Antibody mutations against a Hydrogenophaga DUF721 protein

This site asked a binder to satisfy charged, polar and greasy groups within a small area. Two helical stretches set acidic and basic side chains beside leucine, proline and alanine, and a neighbouring loop offered exposed backbone. Covering the nonpolar parts risked burying polar groups without partners. The target was a DUF721 domain-containing protein from Hydrogenophaga sp., possibly just one domain of it, and the binder was an antibody Fv. All structures and outcomes here were computed rather than measured, and reflect a model's assessment of the interface.

Target sequence: MAVPRTPGCFSLQEAVGAAPALAQLRERADASRRCLELVRPMLPPGLRQQVLAGPIGDGEWCLLVSHAAAAAKLRQLVPAMCDALHANGAQVSAIRIKVQTVGR

Starting Fv: VH: EVQLVESGGGLVQPGGSLRLSCAASGYISKFSGINWVRQAPGKGLEWVGWISIGSRRATYAADFKRRFTFSLDTSKSTAYLQMNSLRAEDTAVYYCAKPGSFDFSGKTTLDVWGQGTLVTVSS VL: DIQMTQSPSSLSASVGDRVTITCSASQDISSVLNWYQQKPGKAPKVLIYFASSLESGVPSRFSGSGSGTDFTLTISSLQPEDFATYYCQQGYIFPWTFGQGTKVEIK

In silico complex, binder last:
């Protein structure tokens, strides 16, 4: 089922929507990177290199890790990570940890 | 507009105790936490520690861990600093401060400070 | 504990001068470094957070740079209202620590 189109409305929305969406994507990426930097010092040294900043939004922050053992260690640190984020004003209500292949 | 007001400072003898208050003009439950920072006369800033509003966990700089205690009364929108076994070197202006919002705009600082309350420890 | 060392401890400059203050951390703090301005009798006011991000309402003549262990606060054209003491502060590892301060005096 095709969505009804009014030629002017879709063209205008597409042009306007692209710029705000790109800006918000950059803002979220910057926020996620900053959250990672705030929690990085509490991670064991070997774990620090296996963690990447993931998606952030709606009060949730995702951390990406290379394997399940790393994820298990990170889950034990979640209360401390939340404290570090909150000390710096980050209002993250949940940290999600996902296992993925990670680059450095 | 959020405001923080410290109170409870004054003159106290060495070994004495004093409780400072940090009253927030809004709902303190909306803050991530309250920090305490002190400044001895003519000296720089020294972080005393902080308490998380959500978790109620406190972290203290090492020198204060055994003598100072943070607490909260959210019904009064007030944080407290209990100081025990006071020493002359504890003489300072004591500030409370809150972290700024990290609402994904990227602002992470101690963005609101009270005006401070003076604690003088002298015989 | 991470020691923060500012340089210089004080300076005198004329209105319009470019002023540079440095801050060195005793170990890597990534970019988790803030700058505060404090005028006599007042509480500190944040200028820069996360090493280089300008706080809302702070004049654009203030800027910050650096990462790791070495950081710089720059005032591109000093104004009379910039007479104050400036502090850096790391928020990377508890306990949070401040530099000793840099007093900026107008000639």
């Amino acid at each position: 089922m095709a969505v009804p189109r009014t030629p002017g409305c879709f063209s205008l929305q597409e042009a306007v929507g692209a710029a705000p969406a790109l800006a918000q994507l950059r803002e979220r990426a910057d926020a996620s990177r900053r959250c990672l930097e705030l929690v990085r010092p509490m991670l064991p040294p070997g774990l620090r290199q296996q963690v990447l900043a993931g998606p952030i939004g709606d009060g949730e922050w995702c951390l990406l890790v290379s394997h399940a053992a790393a994820a298990a260690k990170l889950r034990q640190l979640v209360p401390a990570m939340c404290d570090a984020l909150h000390a710096n004003g980050a209002q993250v209500s949940a940290i999600r940890i996902k296992v993925q292949t990670v680059g450095r | 507009e959020v405001q923080l007001v410290e109170s409870g400072g004054g003159l106290v003898q060495p070994g004495g105790s004093l409780r400072l208050s940090c009253a927030a003009s809004g709902y303190i439950s909306k803050f991530s936490g309250i920090n305490w920072v002190r400044q001895a006369p003519g000296k720089g800033l020294e972080w005393v520690g902080w308490i998380s509003i959500g978790s109620r966990r406190a972290t203290y700089a090492a020198d204060f861990k055994r003598r100072f205690t943070f607490s909260l009364d959210t019904s009064k929108s007030t944080a407290y600093l209990q100081m025990n076994s006071l020493r002359a070197e504890d003489t300072a202006v004591y500030y409370c401060a809150k972290p700024g919002s990290f609402d994904f705009s990227g602002k992470t600082t101690l963005d609101v400070w009270g005006q401070g309350t003076l604690v003088t420890v002298s015989s | 504990d991470i020691q923060m060392t500012q340089s210089p401890s004080s300076l005198s400059a004329s209105v319009g001068d470019r002023v540079t203050i440095t801050c060195s951390a005793s170990q890597d703090i990534s970019s988790v470094l803030n700058w505060y301005q404090q005028k006599p009798g007042k509480a500190p006011k944040v200028l820069i957070y996360f090493a280089s991000s300008l706080e809302s309402g702070v004049p654009s003549r203030f800027s910050g740079s650096g990462s790791g262990t070495d950081f710089t606060l720059t005032i591109s054209s000093l104004q009379p209202e910039d007479f104050a003491t400036y502090y850096c502060q790391q928020g990377y590892i508890f306990p949070w620590t401040f530099g000793q301060g840099t007093k900026v005096e107008i000639k």

Binder residues carry H: for the heavy chain or L: for the light chain, while target residues have no prefix. Numbering is sequential along each chain and follows no antibody scheme. Each mutant was made from and compared with the reference, the best design up to that point, which was initially the starting Fv.

H:S55F/L:I93F put phenylalanines in CDR-H2 and CDR-L3. The serine had hydrogen-bonded to D83, and the isoleucine had rested against P41. The mutant was a poorer predicted binder and was dropped. It gave no reliable bound structure, so its contacts could not be read. Phenylalanine cannot donate the hydrogen bond that D83 had received, but either mutation could have been responsible.

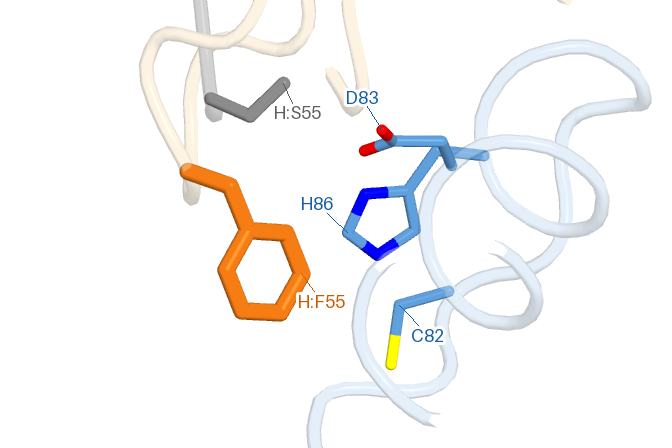
H:S55F near C82, D83 and H86, with the old side chain in gray, the new one in orange and target residues in blue. Throughout, dashed lines are the polar contacts of just the one model drawn; the description keeps to bonds found in a majority of the models.

H:T108E replaced a CDR-H3 threonine that lay against N88. This gave a poorer predicted binder, which the model could not place with confidence. A small, neutral, branched residue may have fitted this spot better than a longer one whose charge needed water or a partner.

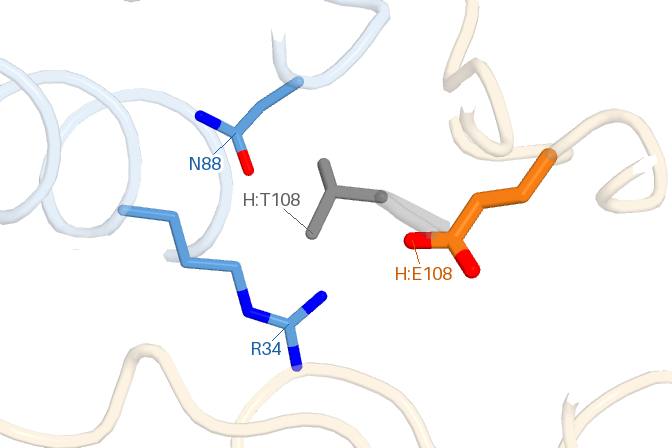
H:T108E laid onto the reference pose, with R34 and N88.

H:F102W/L:Y92R altered two aromatic residues. H:F102 in CDR-H3 had nestled among A31, R34, C35, G89 and A90, with a backbone hydrogen bond to G89, while L:Y92 in CDR-L3 had covered P41. The pair made a poorer predicted binder with no dependable pose. Tryptophan may have been too large for the phenylalanine's niche, or arginine a poor cover for proline; the effects were not separated.

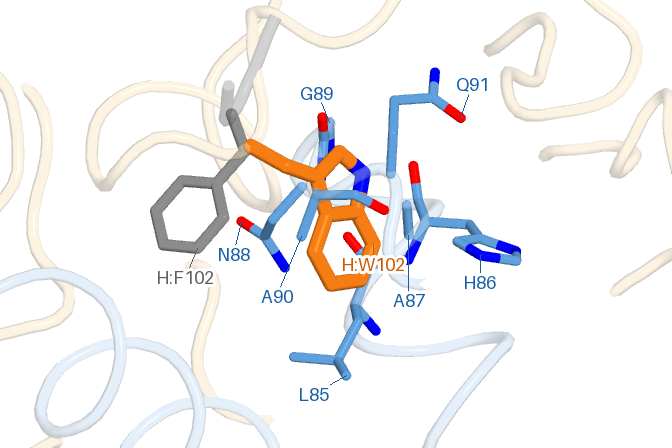
H:F102W laid onto the reference pose, with the target stretch from L85 to Q91.

L:Y92K changed only the tyrosine on P41. The result was a poorer predicted binder, and its position on the target was uncertain. Aromatic faces stack well on proline rings, and a flexible, charged lysine probably could not reproduce what tyrosine offered there.

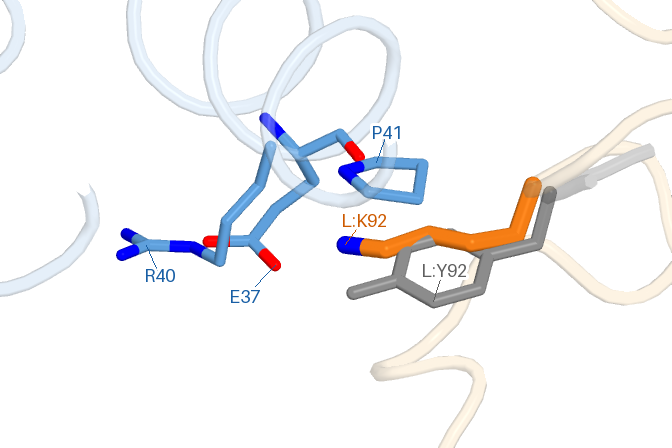
L:Y92K laid onto the reference pose, with E37, R40 and P41.

H:S52Y enlarged a CDR-H2 serine that had only grazed D83 and H86. The mutant came out as a poorer predicted binder, without a trustworthy complex. A residue that makes little contact does not necessarily have room around it, and the ring may have crowded the neighbouring binder residues that held D83.

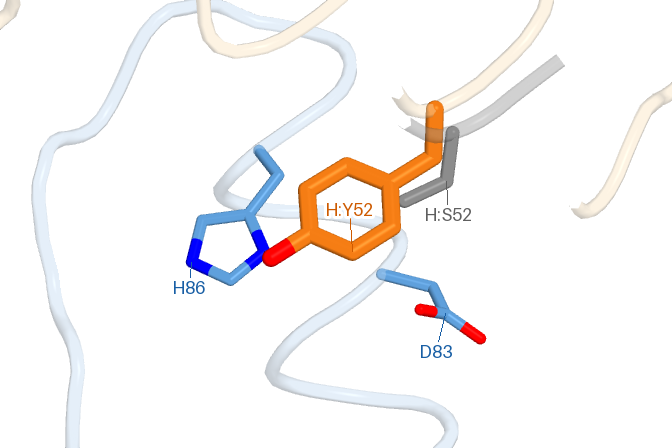
H:S52Y beside D83 and H86.

L:S30N exchanged the CDR-L1 serine that hydrogen-bonded to E37 for another polar residue. It yielded a poorer predicted binder, and no convincing pose emerged. Asparagine can also donate to a carboxylate, but its donor sits farther from the backbone, so the reach of serine may have mattered.

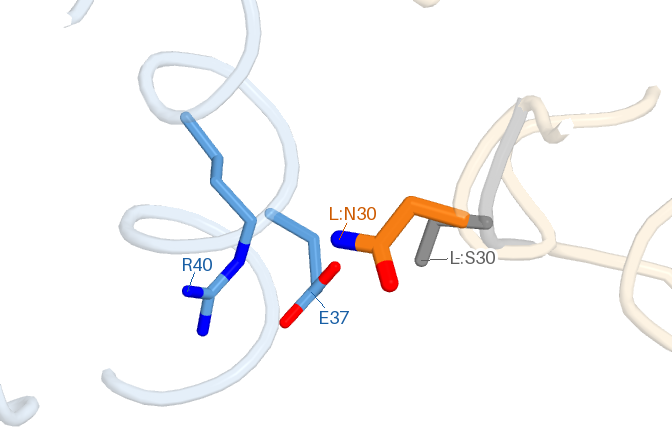
L:S30N laid onto the reference pose, with E37 and R40.

H:T108Y put a large aromatic side chain in place of the threonine next to N88. This too was a poorer predicted binder that could not be placed reliably. Glutamate and tyrosine share little except that both are longer than threonine and lack its branching near the backbone, which suggested a constraint on shape.

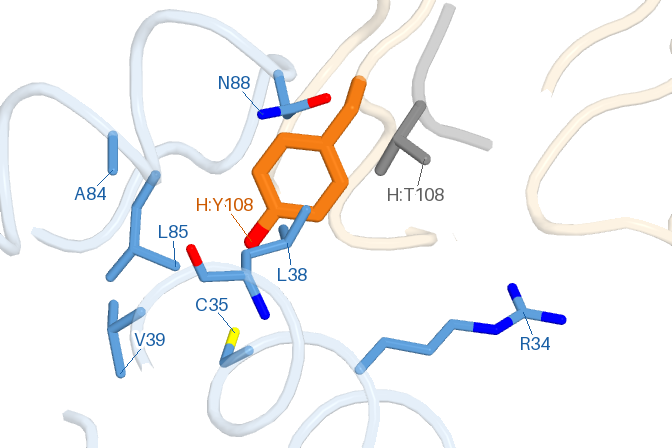
H:T108Y laid onto the reference pose, among target residues including R34, L38 and N88.

H:S101G/H:K107R changed two CDR-H3 residues, a serine that brushed G89 and a lysine with no steady target contact. A poorer predicted binder resulted, with no credible bound arrangement. The old contacts did not explain this. Glycine might have loosened the loop just before H:F102, although an effect of the arginine could not be excluded.

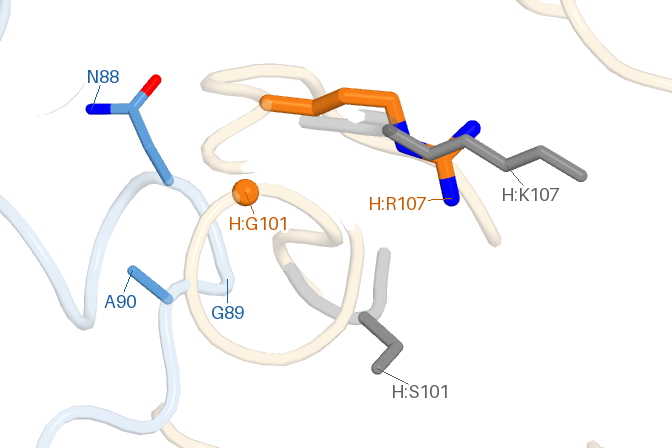
H:S101G/H:K107R laid onto the reference pose, with N88, G89 and A90.

L:Y92F kept the ring that lay on P41 and removed only its hydroxyl. The mutant was a poorer predicted binder and lacked a well-defined pose. Taken with the lysine result, this implied that tyrosine was preferred as a whole, hydroxyl included. No hydrogen bond from that group to the target had been seen, so its role remained unexplained.

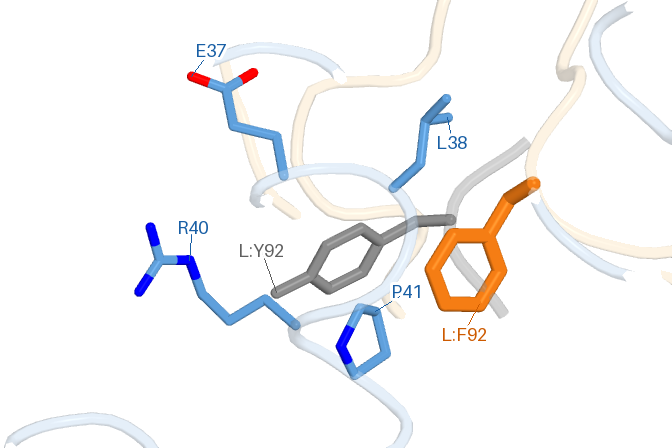
L:Y92F near E37, L38, R40 and P41.

H:G106R added a long, basic side chain to a CDR-H3 glycine whose backbone hydrogen-bonded to R34. The model rated it a poorer predicted binder and did not settle on a complex. The new positive charge may have been repelled by R34, or the loop may have needed a backbone shape that glycine adopts easily.

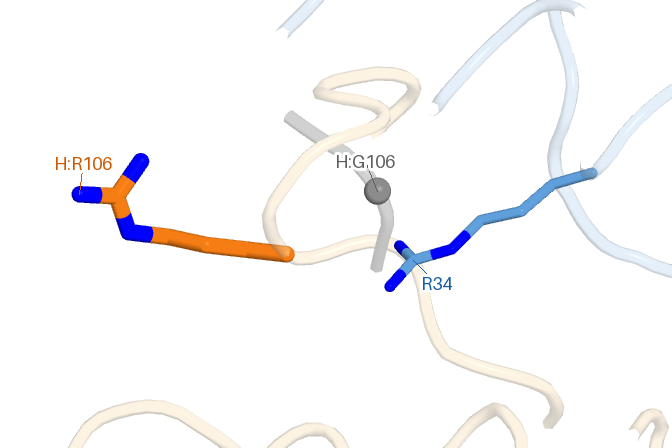
H:G106R laid onto the reference pose, with R34.

L:G91N gave an amide side chain to a CDR-L3 glycine that had made only glancing contact with L38 and N88. This mutant was a far better predicted binder and became the reference. L:N91 hydrogen-bonded to N88. Elsewhere, the H:S105 backbone bonded to R34 and H:T108 reached L38, while H:F102 lost its packing against R34. Amides can both donate and accept hydrogen bonds, so the asparagine probably filled a gap while giving N88 a well-matched partner.

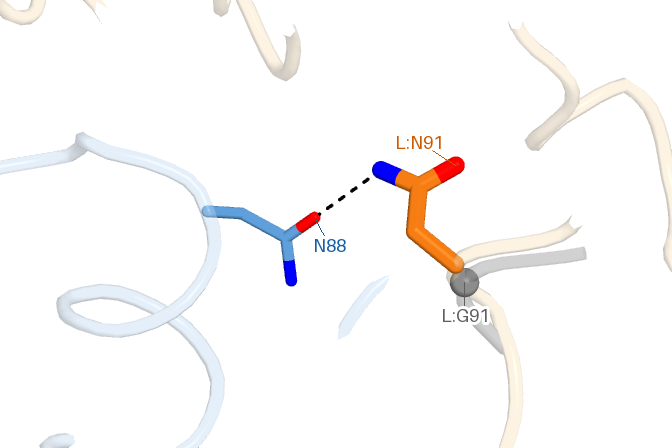
L:G91N beside N88.

L:I93N swapped the isoleucine against P41 for a polar residue of similar size. Compared with the new reference, it was a poorer predicted binder. The asparagine still lay against P41, so the contact changed in character without disappearing. Proline offers an amide side chain little to bond with, and a hydrocarbon probably suited it better. The earlier phenylalanine here had come with another mutation, leaving the tolerance for larger nonpolar groups unclear.

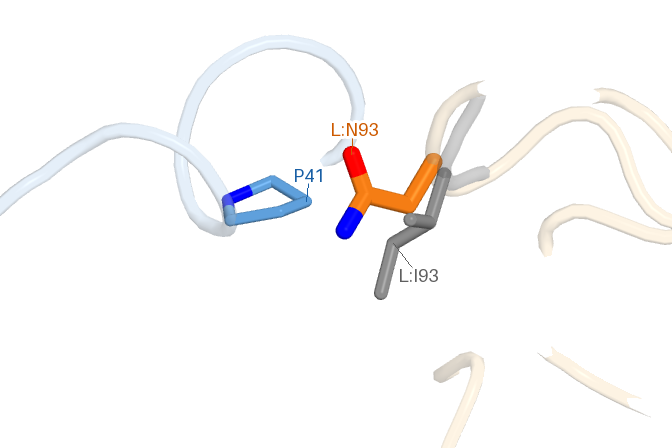
L:I93N beside P41.

H:F31K replaced a CDR-H1 phenylalanine that had only skimmed Q91. The change produced a better predicted binder, which took over as the reference with L:G91N retained. The lysine lay along H86, Q91 and S93 and hydrogen-bonded to S93. H:F104 gained packing on I56, whereas H:S32 lost its packing and hydrogen bond with H86, and H:F102 left C35. A flexible chain with a polar tip probably matched this largely polar edge better than a rigid ring.

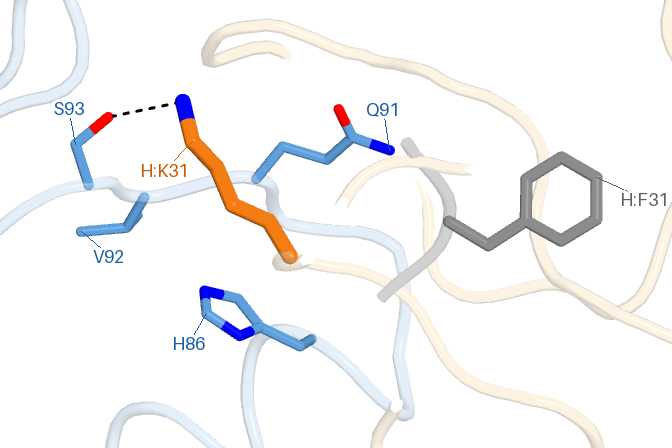
H:F31K with H86, Q91, V92 and S93, the old binder laid onto the new pose.

H:G54S added a hydroxyl-bearing side chain to a CDR-H2 glycine with no steady target contact. The mutant was about as good a predicted binder as the reference and was not kept. The serine only brushed H86, apparently too lightly to help or hinder.

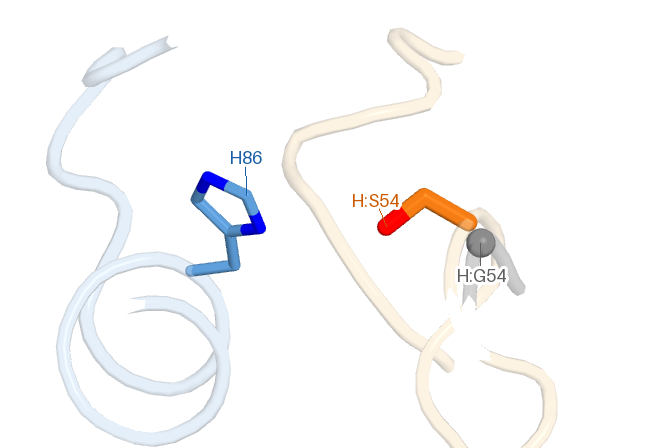
H:G54S near H86.

H:S52R placed a positive charge where serine had been in faint contact with D83. It made a poorer predicted binder. The arginine did pack against D83 and form a salt bridge, and H:K31 gained contact with V92, while H:F102 regained C35 and showed its backbone bond to G89. However, H:W50 lost its packing on D83 and H:S55 lost its hydrogen bond. D83 already had a salt-bridge partner in H:R57, so the newcomer may mainly have displaced useful contacts. As with tyrosine here, bulk was a plausible cause.

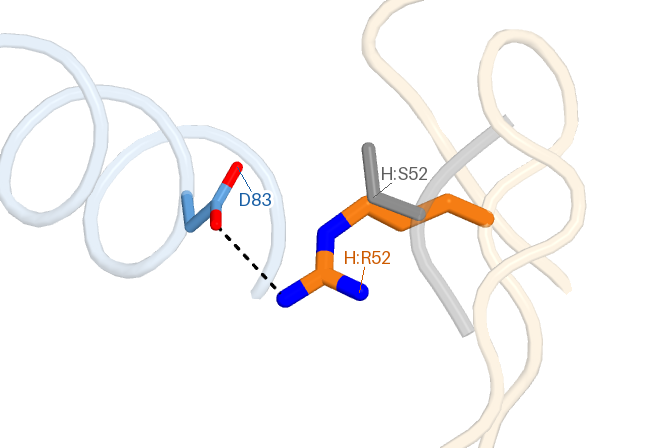
H:S52R beside D83.

L:Y49Q/L:Y92D replaced two tyrosines, one in the framework at the fringe of R34 and the other on P41. The mutant was a far poorer predicted binder, with no reliable pose. Aspartate removed the ring and brought a negative charge near E37, in keeping with the other losses at L:Y92. The framework mutation may also have contributed, but was not tested alone.

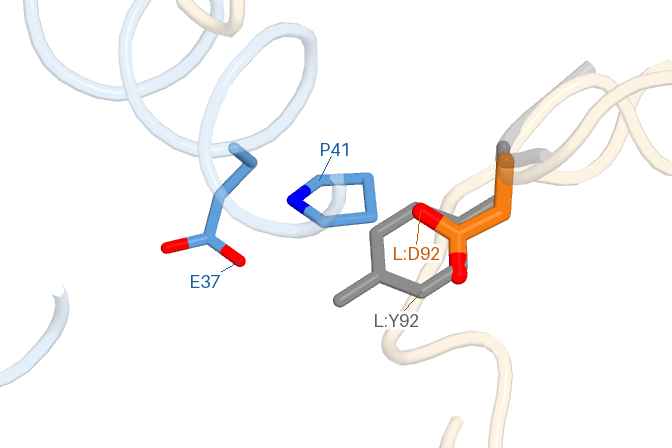
L:Y92D laid onto the reference pose, with E37 and P41.

H:K107R/H:T108N changed adjacent CDR-H3 residues. In the reference, the lysine lightly touched N88 and G89, and the threonine packed against L38 and N88. Together the mutations gave a poorer predicted binder. The arginine stayed as peripheral as the lysine. The asparagine kept contact with N88 and added a backbone-to-backbone hydrogen bond to it, but no longer packed on L38. Losing threonine's compact, branched shape would fit all the replacements tried there, though H:K107R was never assessed alone.

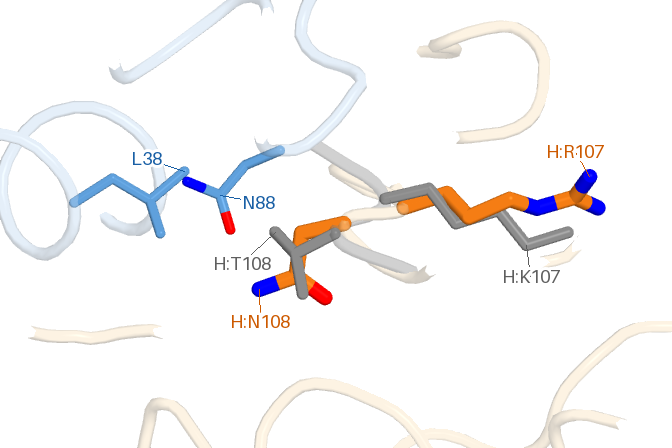
H:K107R/H:T108N with L38 and N88.

H:D103S/H:L110R removed a negative charge and added a positive one in CDR-H3. The aspartate had been in slight contact with Q91, and the leucine had no steady target contact. This was a better predicted binder, and both mutations were carried forward. Neither new residue touched the target consistently. Instead, H:S101 settled against G89 and Q91, and H:P99 shifted from G89 to A87, while H:W50 lost contact with D83 and H:S105 lost its backbone bond to R34. The gain may have come indirectly from loop shape or overall charge, and could not be assigned to either mutation.

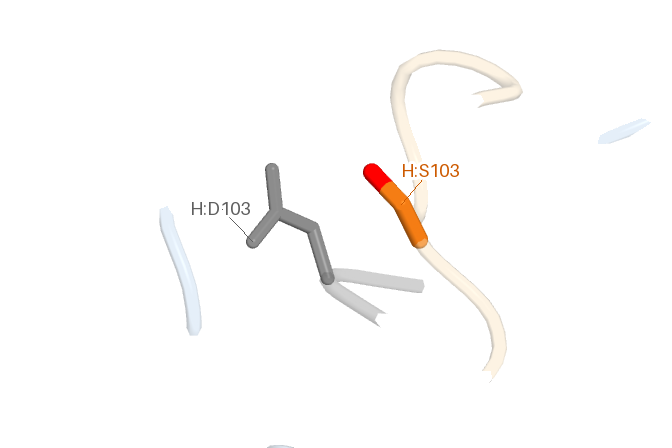
H:D103S, with no target residue close enough to be drawn.

The best design overall carried H:F31K/H:D103S/H:L110R/L:G91N. It was a far better predicted binder than the starting Fv, and its interface was modelled with confidence.

Final Fv: VH: EVQLVESGGGLVQPGGSLRLSCAASGYISKKSGINWVRQAPGKGLEWVGWISIGSRRATYAADFKRRFTFSLDTSKSTAYLQMNSLRAEDTAVYYCAKPGSFSFSGKTTRDVWGQGTLVTVSS VL: DIQMTQSPSSLSASVGDRVTITCSASQDISSVLNWYQQKPGKAPKVLIYFASSLESGVPSRFSGSGSGTDFTLTISSLQPEDFATYYCQQNYIFPWTFGQGTKVEIK

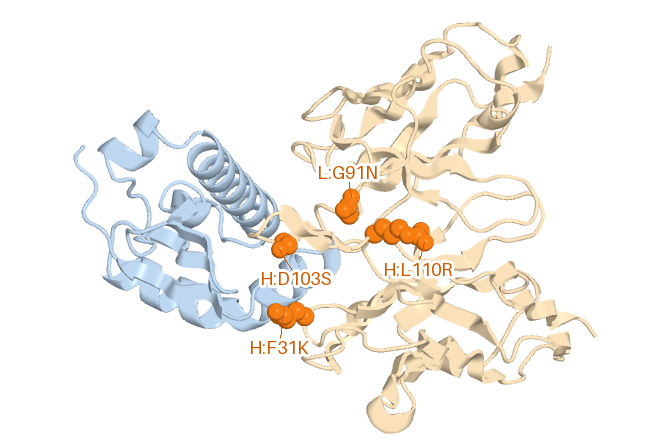
The final complex, with the target in pale blue, the binder in pale orange and the side chains that differ from the start as orange spheres.

The predictions favored a binder that covered the nonpolar patches with rings and hydrocarbon. In the final model, H:F102 lay against A31, R34, G89 and A90 and bonded to the G89 backbone, while H:F104 covered A31, I56, Q91 and V92. H:W50 and L:W96 flanked A87, and L:V32 and L:F50 met L38. Several of these residues were never varied, so their importance was inferred from the structure. At P41, the mutants supported tyrosine at L:92 and isoleucine at L:93.

The polar groups called for partners of matching reach. The clearest gain came from an asparagine at L:91 facing N88. Lysine at H:31 suited the edge from H86 to S93, although its hydrogen bond to S93 did not persist in the final model. E37 was served by the small hydroxyl of L:S30, and D83 by H:S55 together with H:R57.

The predictions disfavored bulky residues at H:52, longer side chains in place of H:T108, arginine in place of H:G106, asparagine at L:30 or L:93, and every tested substitute for L:Y92. An added salt bridge or hydrogen bond did not ensure a better predicted binder when existing contacts were lost along with it.